Nanobody design against a Streptomycetaceae ATP-binding protein

The starting design is a nanobody that sets all three CDR loops against a mostly helical surface of its target, an ATP-binding protein from Streptomycetaceae. All structures and effects of sequence changes described here are computed, not measured.

Target sequence: MSDPRCRCTCPGATVWVTGRPLADRLAAAYALAERLFAQARRVAVLDRYDDLCADAARLGVVAEVLARNGVVVIVPCAAEGLDAVRSRHEASGTRYVEVSVTGRKSPEESASAALGRLVTHD

Starting design: QVQLVESGGGLVQAGGSLRLSCAASGRTLILGAMGWFRQAPGKEREIVGAISVGGVTKYYADSVRGRVTISRDYAQNTVYLQMNSLKPEDTAVYYCAADREKRPSVSVDESEYDYWGQGTQVTVSS

Modelled complex:
């Protein structure tokens, strides 16, 4: 049987945008944000941490808290140490997806990939 | 501090094409919405087109719709305006502008744009 589907009141999610270069991560993050905003979703982009994303675990905490409160949080950060981020979201049952910009032709392609993952089995 | 520098202007015959470029320099990694405005002698400055921070939303003024295409190159922090089927009434100084805020939209209101270039002249002869 099919899973329940999200609507305008769907729970939030964290979308971690990885890959290089940084400019492509930022462009993909804002392209995704525009698409989600057009769908009447609450969206936040955490882009002030582009200086190596010094503490991915702390960013993951912020993202998970916002996501638990109905925000789609987009983190354009290629930080190492994502195991802690993944574990926190799994433990709280908070939706989490990762999308890499490496090898994609455009920010729109990356945004479409992220949107596709947000719709499936979550 | 952000500086915008337009290029690609010049003299072209009616029916011709030009590609304007707007390169952003400075410490900013990505700017918000970027727009092209133009001002003919003795007239008020008007929007030509705009593109959102993520490139998903684009706007074109009715006077140029179907004849121009706006695009961004994020790696080079550059916005382009491809103009085709140029008319003498397209003659103006063209300005690039950018919003410092990364809103998920564009604006036709020039007051929403914080950074401005010095302009490039486009002259279309009949």
């Amino acid at each position: 049987m099919s899973d329940p589907r999200c609507r305008c009141t769907c729970p939030g999610a964290t979308v971690w945008v990885t890959g290089r270069p940084l400019a492509d991560r930022l462009a993909a993050a804002y392209a995704l944000a525009e698409r989600l905003f057009a769908q009447a979703r609450r969206v936040a982009v955490l882009d002030r941490y582009d200086d190596l994303c010094a503490d991915a675990a702390r960013l993951g905490v912020v993202a998970e808290v916002l996501a638990r409160n109905g925000v789609v949080v987009i983190v354009p950060c290629a930080a190492e140490g994502l195991d802690a981020v993944r574990s926190r979201h799994e433990a709280s049952g908070t939706r989490y997806v990762e999308v890499s910009v490496t090898g994609r032709k455009s920010p729109e392609e990356s945004a479409s990939a992220a949107l596709g993952r947000l719709v499936t089995h979550d | 501090q952000v500086q915008l520098v337009e290029s690609g202007g010049g003299l072209v015959q009616a029916g011709g094409s030009l590609r304007l470029s707007c390169a952003a320099s400075g410490r900013t990694l990505i700017l918000g919405a970027m727009g092209w405005f133009r001002q003919a002698p003795g007239k008020e400055r008007e929007i030509v087109g705009a593109i959102s921070v993520g490139g998903v939303t684009k706007y074109y003024a009715d006077s140029v719709r179907g004849r121009v295409t706006i695009s961004r190159d994020y790696a080079q922090n550059t916005v382009y305006l491809q103009m085709n089927s140029l008319k003498p009434e397209d003659t103006a100084v063209y300005y690039c502008a950018a919003d410092r805020e990364k809103r998920p939209s564009v604006s036709v209101d020039e007051s929403e744009y914080d950074y401005w270039g010095q302009g490039t002249q486009v002259t279309v002869s009949s």

Numbering runs sequentially along each chain. The binder's CDR2 surrounds target Glu34, hydrogen bonding to it through Ser52 and the backbone at Val53, Gly54 and Val56. In CDR1, Leu29 and Ile30 lie against target Leu26. In CDR3, Lys102 meets target Tyr30 and Asp47, and Pro104 reaches target Phe37. Framework Tyr74 rests on target Ala27 and Pro107.

1. Gly54Phe+Pro104Ala replaces the glycine bonded to target Glu34 and the proline touching target Glu34 and Phe37. Predicted affinity is severely compromised. The variant has no reliable placement on the target. A phenyl ring may not fit at position 54, but the two changes are not separated.

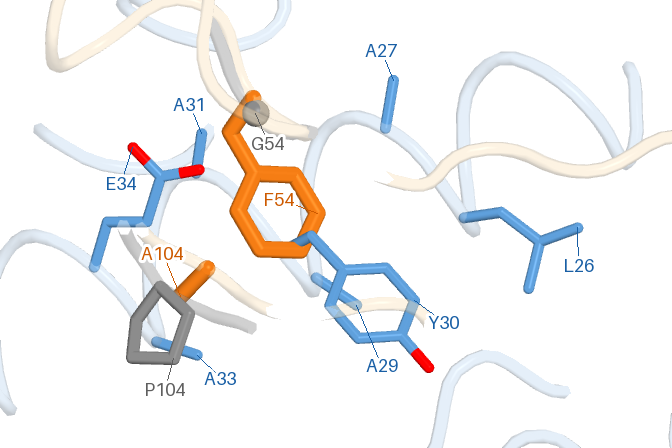
Gly54Phe+Pro104Ala laid onto the earlier pose, with old side chains gray, new ones orange and target residues, including Tyr30 and Glu34, blue. Dashes in these pictures mark polar contacts in a single prediction; the description keeps to bonds found in a majority of the models.

2. Val56Asp puts an acid in place of a CDR2 valine lying against target Ala31, Glu34 and Arg35. It impairs predicted binding. Asp56 forms a salt bridge with target Arg35 but sits near target Glu34 and Glu108, whose repulsion probably outweighs it. The binder shifts, and CDR1 loses hydrophobic contacts.

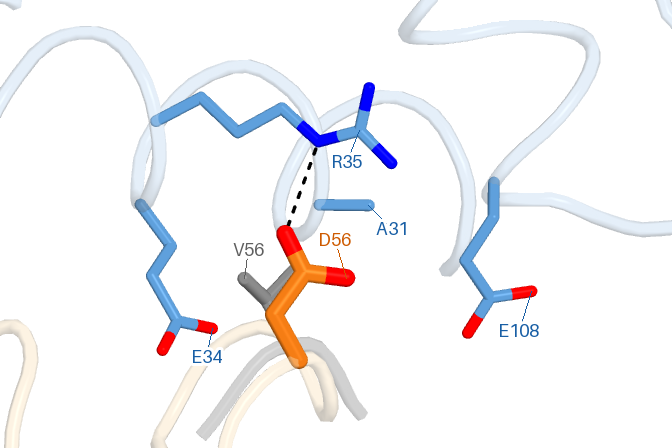
Val56Asp with target Ala31, Glu34, Arg35 and Glu108.

3. Pro104Leu changes the CDR3 proline beside target Glu34 and Phe37. With this change, binding is expected to be better. Leu104 keeps both contacts and adds target Ala33. Fuller hydrophobic coverage of the helix apparently outweighs losing the Lys102 salt bridge to target Asp47 and the Tyr74 contact with target Pro107. Leu104 is carried forward.

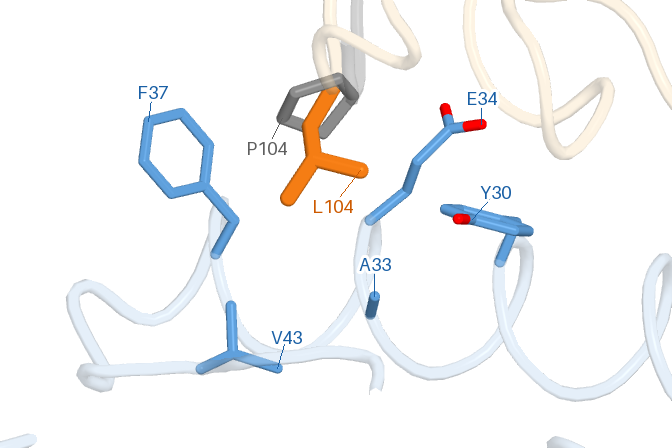
Pro104Leu with target Tyr30, Ala33, Glu34 and Phe37.

4. Val53Leu lengthens a CDR2 side chain resting on target Tyr30. The complex is predicted to form less readily. Leu53 finds no new partner, and binder Leu29 leaves target Leu26. Binder Thr57 and Lys102 gain polar contacts, however, so the contacts do not clearly explain the decline.

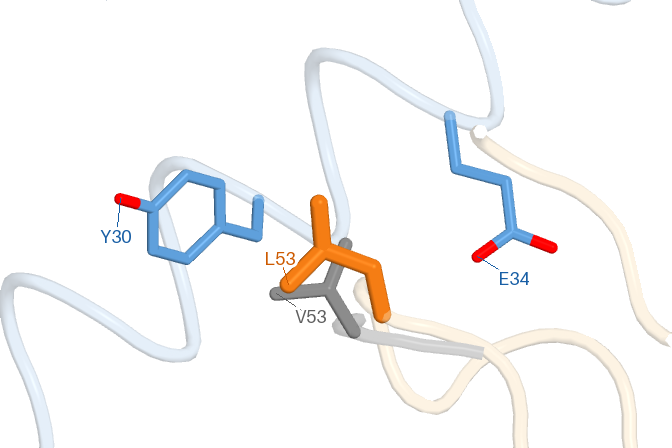
Val53Leu with target Tyr30 and Glu34.

5. Ser52Thr+Val53Leu repeats that change beside target Tyr30 and adds a methyl group to the serine bonded to target Glu34. In predicted binding, this variant outperforms the best design so far. Thr52 keeps the hydrogen bond and also presses against that glutamate, while Leu53 spreads across target Leu26, Ala27 and Tyr30. Only Thr52 distinguishes this from variant 4, and it may seat the loop so that leucine fits. Both changes are kept.

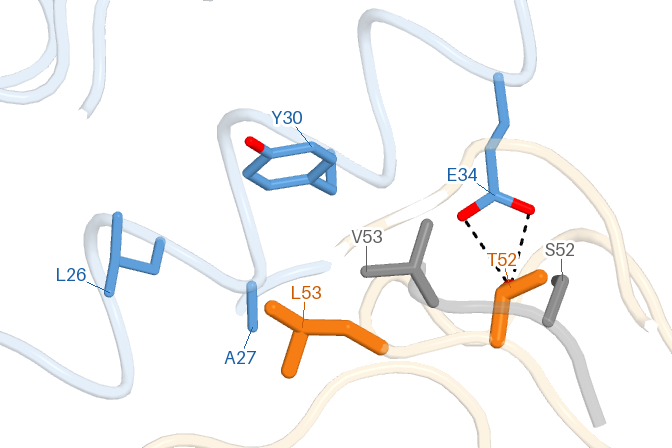
Ser52Thr+Val53Leu with target Leu26, Ala27, Tyr30 and Glu34.

6. Ile30Val shortens a CDR1 residue touching target Ala23 and Leu26. Predicted affinity is essentially unaltered. Valine reaches the same partners, suggesting that the extra carbon contributes little. The binder keeps Ile30.

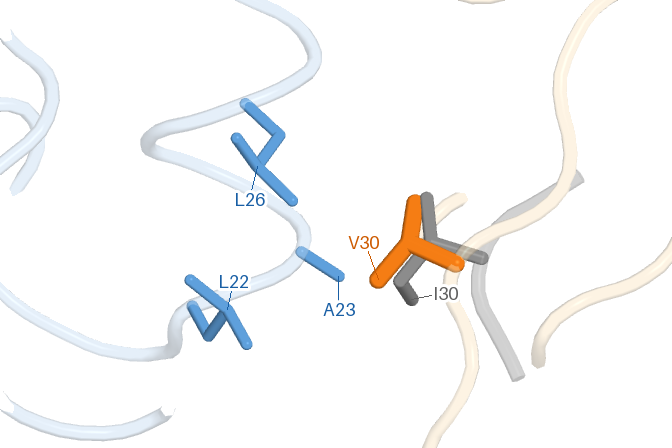
Ile30Val with target Leu22, Ala23 and Leu26.

7. Gly54Lys+Leu104Gln replaces the glycine bonded to target Glu34 and the leucine now covering target Tyr30, Ala33, Glu34 and Phe37. The pair greatly impairs predicted binding, and no dependable bound arrangement emerges. Lysine may crowd CDR2 against the helix, glutamine may be too polar for its patch, or both.

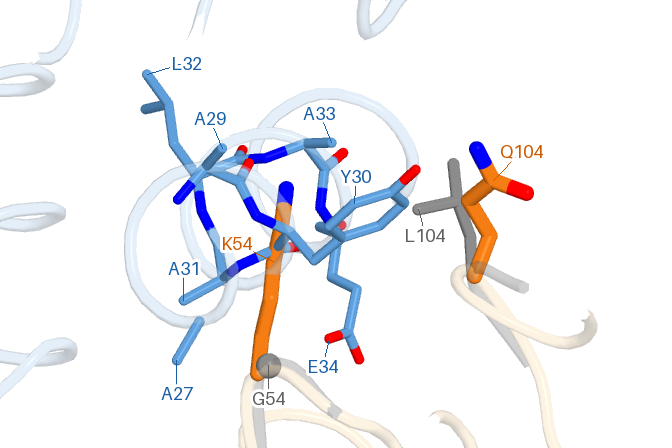
Gly54Lys+Leu104Gln laid onto the earlier pose, with target Tyr30, Ala31, Ala33 and Glu34.

8. Gly54Phe+Leu104Pro alters the same residues flanking target Glu34, returning position 104 to proline. If these changes are made, binding is expected to be far poorer. The binder cannot be placed with confidence. The starting design docks with Pro104, so suspicion falls mainly on Phe54, although giving up leucine probably costs something too.

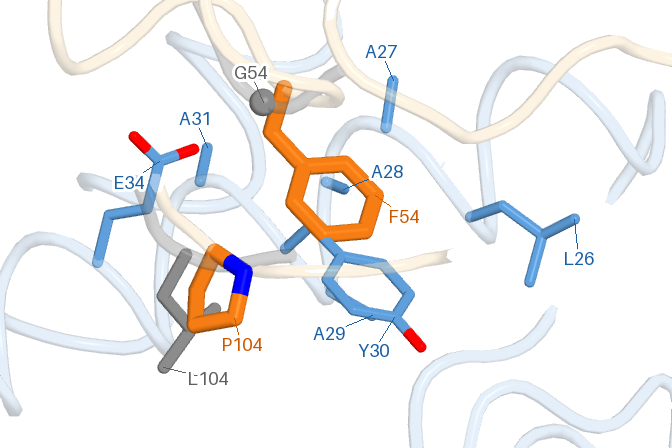
Gly54Phe+Leu104Pro laid onto the earlier pose, with target Ala27, Tyr30, Ala31 and Glu34.

9. Val56Lys+Lys102Leu replaces the valine against target Ala31, Glu34 and Arg35 and the lysine against target Tyr30. The complex is predicted to form much less readily. Its geometry is too uncertain to assign contacts. Lys56 might be repelled by target Arg35, and Leu102 could not pair with target Asp47, but neither change is tested alone.

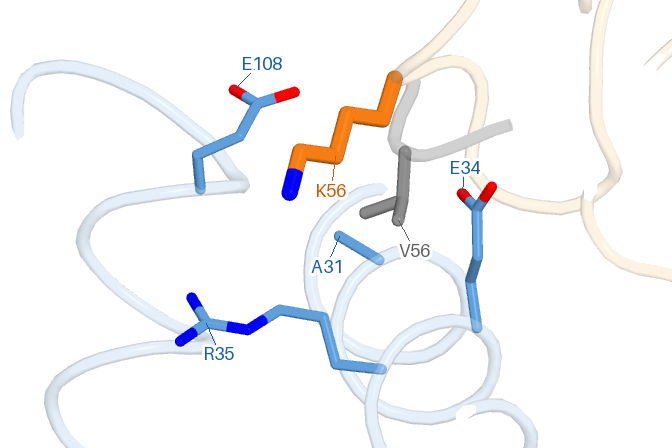
Val56Lys with target Ala31, Glu34, Arg35 and Glu108.

10. Leu53Val+Lys102Arg changes the leucine spanning target Leu26, Ala27 and Tyr30 and the lysine on that same tyrosine. The variant is predicted to bind about as well as the best design so far. Val53 covers less surface but makes a backbone hydrogen bond to target Glu34. Arg102 stays on the tyrosine and forms a salt bridge with target Asp47. Gains and losses may cancel, and neither change is kept.

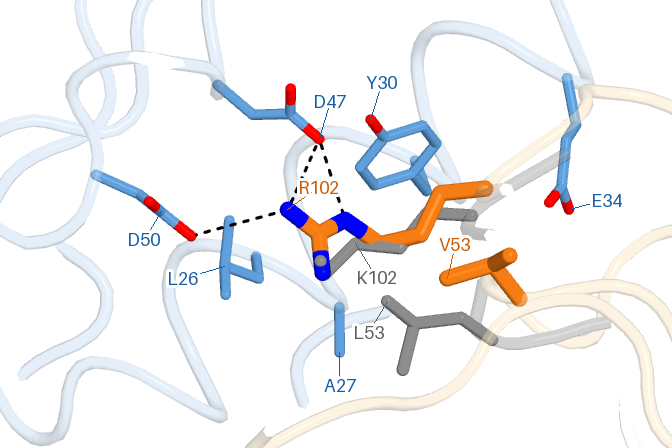
Leu53Val+Lys102Arg with target Leu26, Tyr30, Glu34 and Asp47.

11. Gly54Asn+Thr57Ser changes CDR2 residues that both hydrogen bond to target Glu34. Predicted affinity falls sharply, with no convincing docked position. Serine retains threonine's hydroxyl, so Asn54 is the likelier cause. Even a modest side chain may be too much there.

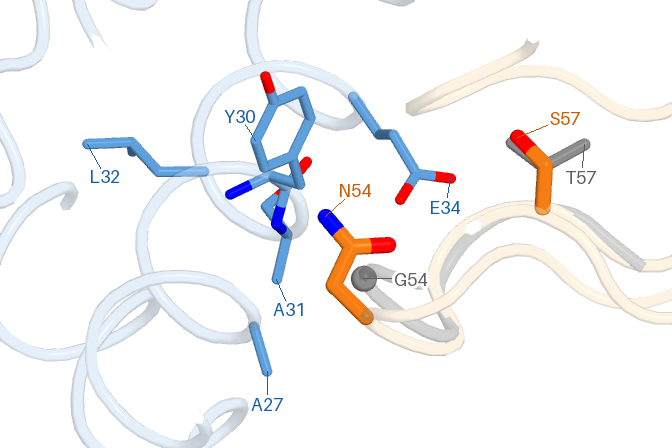
Gly54Asn+Thr57Ser laid onto the earlier pose, with target Tyr30, Ala31 and Glu34.

12. Leu53Pro+Leu104Ile replaces the leucines that share target Tyr30 and extend to target Leu26 and Phe37, respectively. Together they strongly impair modelled binding. Pro53 touches only the tyrosine, while Ile104 loses it. Binder Gly54 loses its bond to target Glu34, and binder Ile30 leaves target Ala23 and Leu26. Proline plausibly distorts CDR2, though isoleucine may contribute.

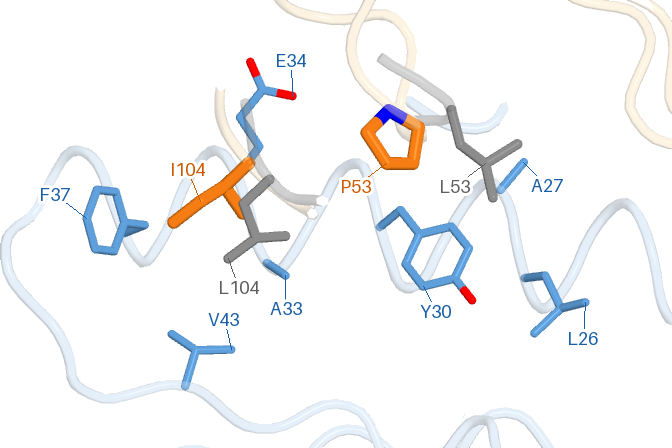
Leu53Pro+Leu104Ile with target Leu26, Tyr30, Glu34 and Phe37.

13. Thr52Ser+Glu110Pro trims the threonine held against target Glu34 and replaces a CDR3 glutamate that has no lasting target contact. With both made, binding is expected to be much poorer. Ser52 retains only the hydrogen bond, the binder shifts, and Leu53 leaves target Leu26 and Ala27. This fits the idea that Leu53 depends on Thr52, but Pro110 could also reshape CDR3.

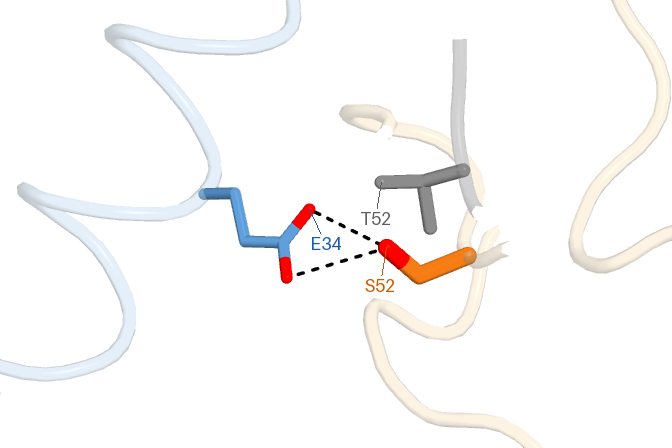
Thr52Ser with target Glu34.

14. Leu104Arg puts a charge where leucine covers target Tyr30, Ala33, Glu34 and Phe37. The complex is predicted to form less readily. Arg104 keeps only the tyrosine contact, and binder Gly54 loses its hydrogen bond. Binder Arg103 gains a salt bridge with target Asp47, which apparently cannot make up for the lost packing.

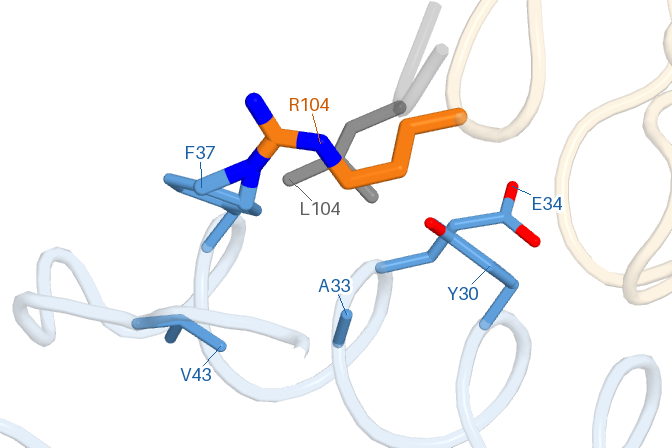
Leu104Arg with target Tyr30, Ala33, Glu34 and Phe37.

15. Thr57Asn+Ser105Ile replaces a threonine hydrogen bonded to target Glu34 and a CDR3 serine with no consistent partner on the target. This variant outperforms the best design so far in predicted binding. Ile105 lies against target Phe37. Asn57 only grazes target Glu34, but binder Gly55 and Val56 gain backbone hydrogen bonds to it, while Leu53 leaves target Leu26. The added hydrophobic contact, the resettled CDR2 or both could explain the gain. Both changes are kept.

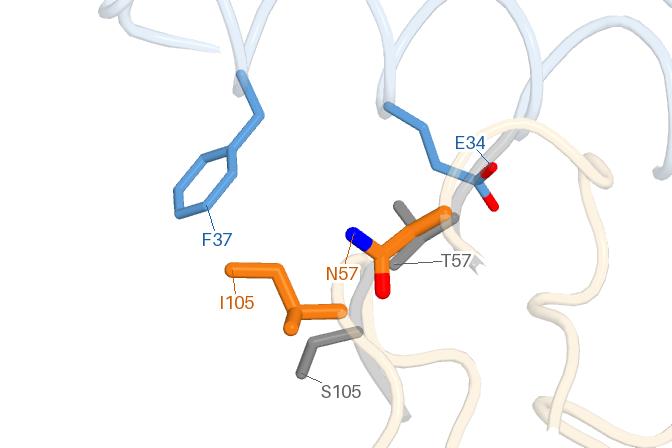
Thr57Asn+Ser105Ile with target Glu34 and Phe37.

The best design overall is variant 15, which carries Ser52Thr+Val53Leu+Thr57Asn+Pro104Leu+Ser105Ile. Its interface is modelled with confidence, and its predicted binding is far better than that of the starting design.

Final design: QVQLVESGGGLVQAGGSLRLSCAASGRTLILGAMGWFRQAPGKEREIVGAITLGGVNKYYADSVRGRVTISRDYAQNTVYLQMNSLKPEDTAVYYCAADREKRLIVSVDESEYDYWGQGTQVTVSS

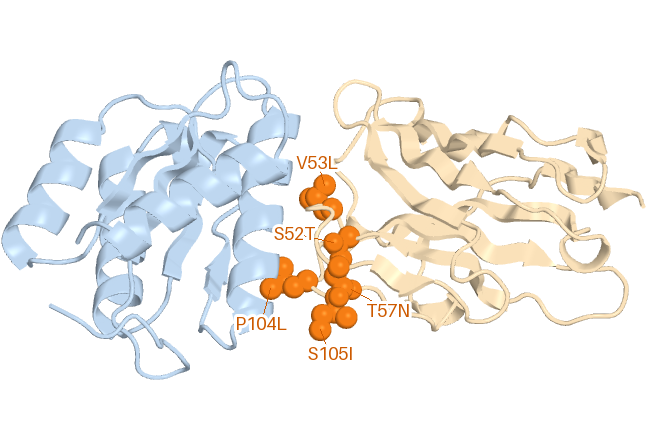
The final complex, with the target pale blue, the binder pale orange and side chains that differ from the start as orange spheres.

The predictions favor a binder that wraps target Glu34 in CDR2 hydrogen bonds and covers the neighboring helix surface with hydrophobic side chains. In CDR2, that means threonine at 52, leucine at 53 provided Thr52 accompanies it, glycine at 54 and a compact nonpolar valine at 56. In CDR3, they favor leucine at 104 across target Tyr30, Ala33 and Phe37, and accept a long basic side chain at 102 near target Asp47. Ile105 extends the hydrophobic coverage, though its benefit is seen only together with Asn57. Binder position 30 takes isoleucine or valine.

The predictions disfavor aspartate at binder position 56 and arginine at 104, even though each brings a new salt bridge to the interface. They also argue against replacing Gly54, placing lysine at 56 or introducing proline at 53 or 110, although that evidence comes entirely from paired changes.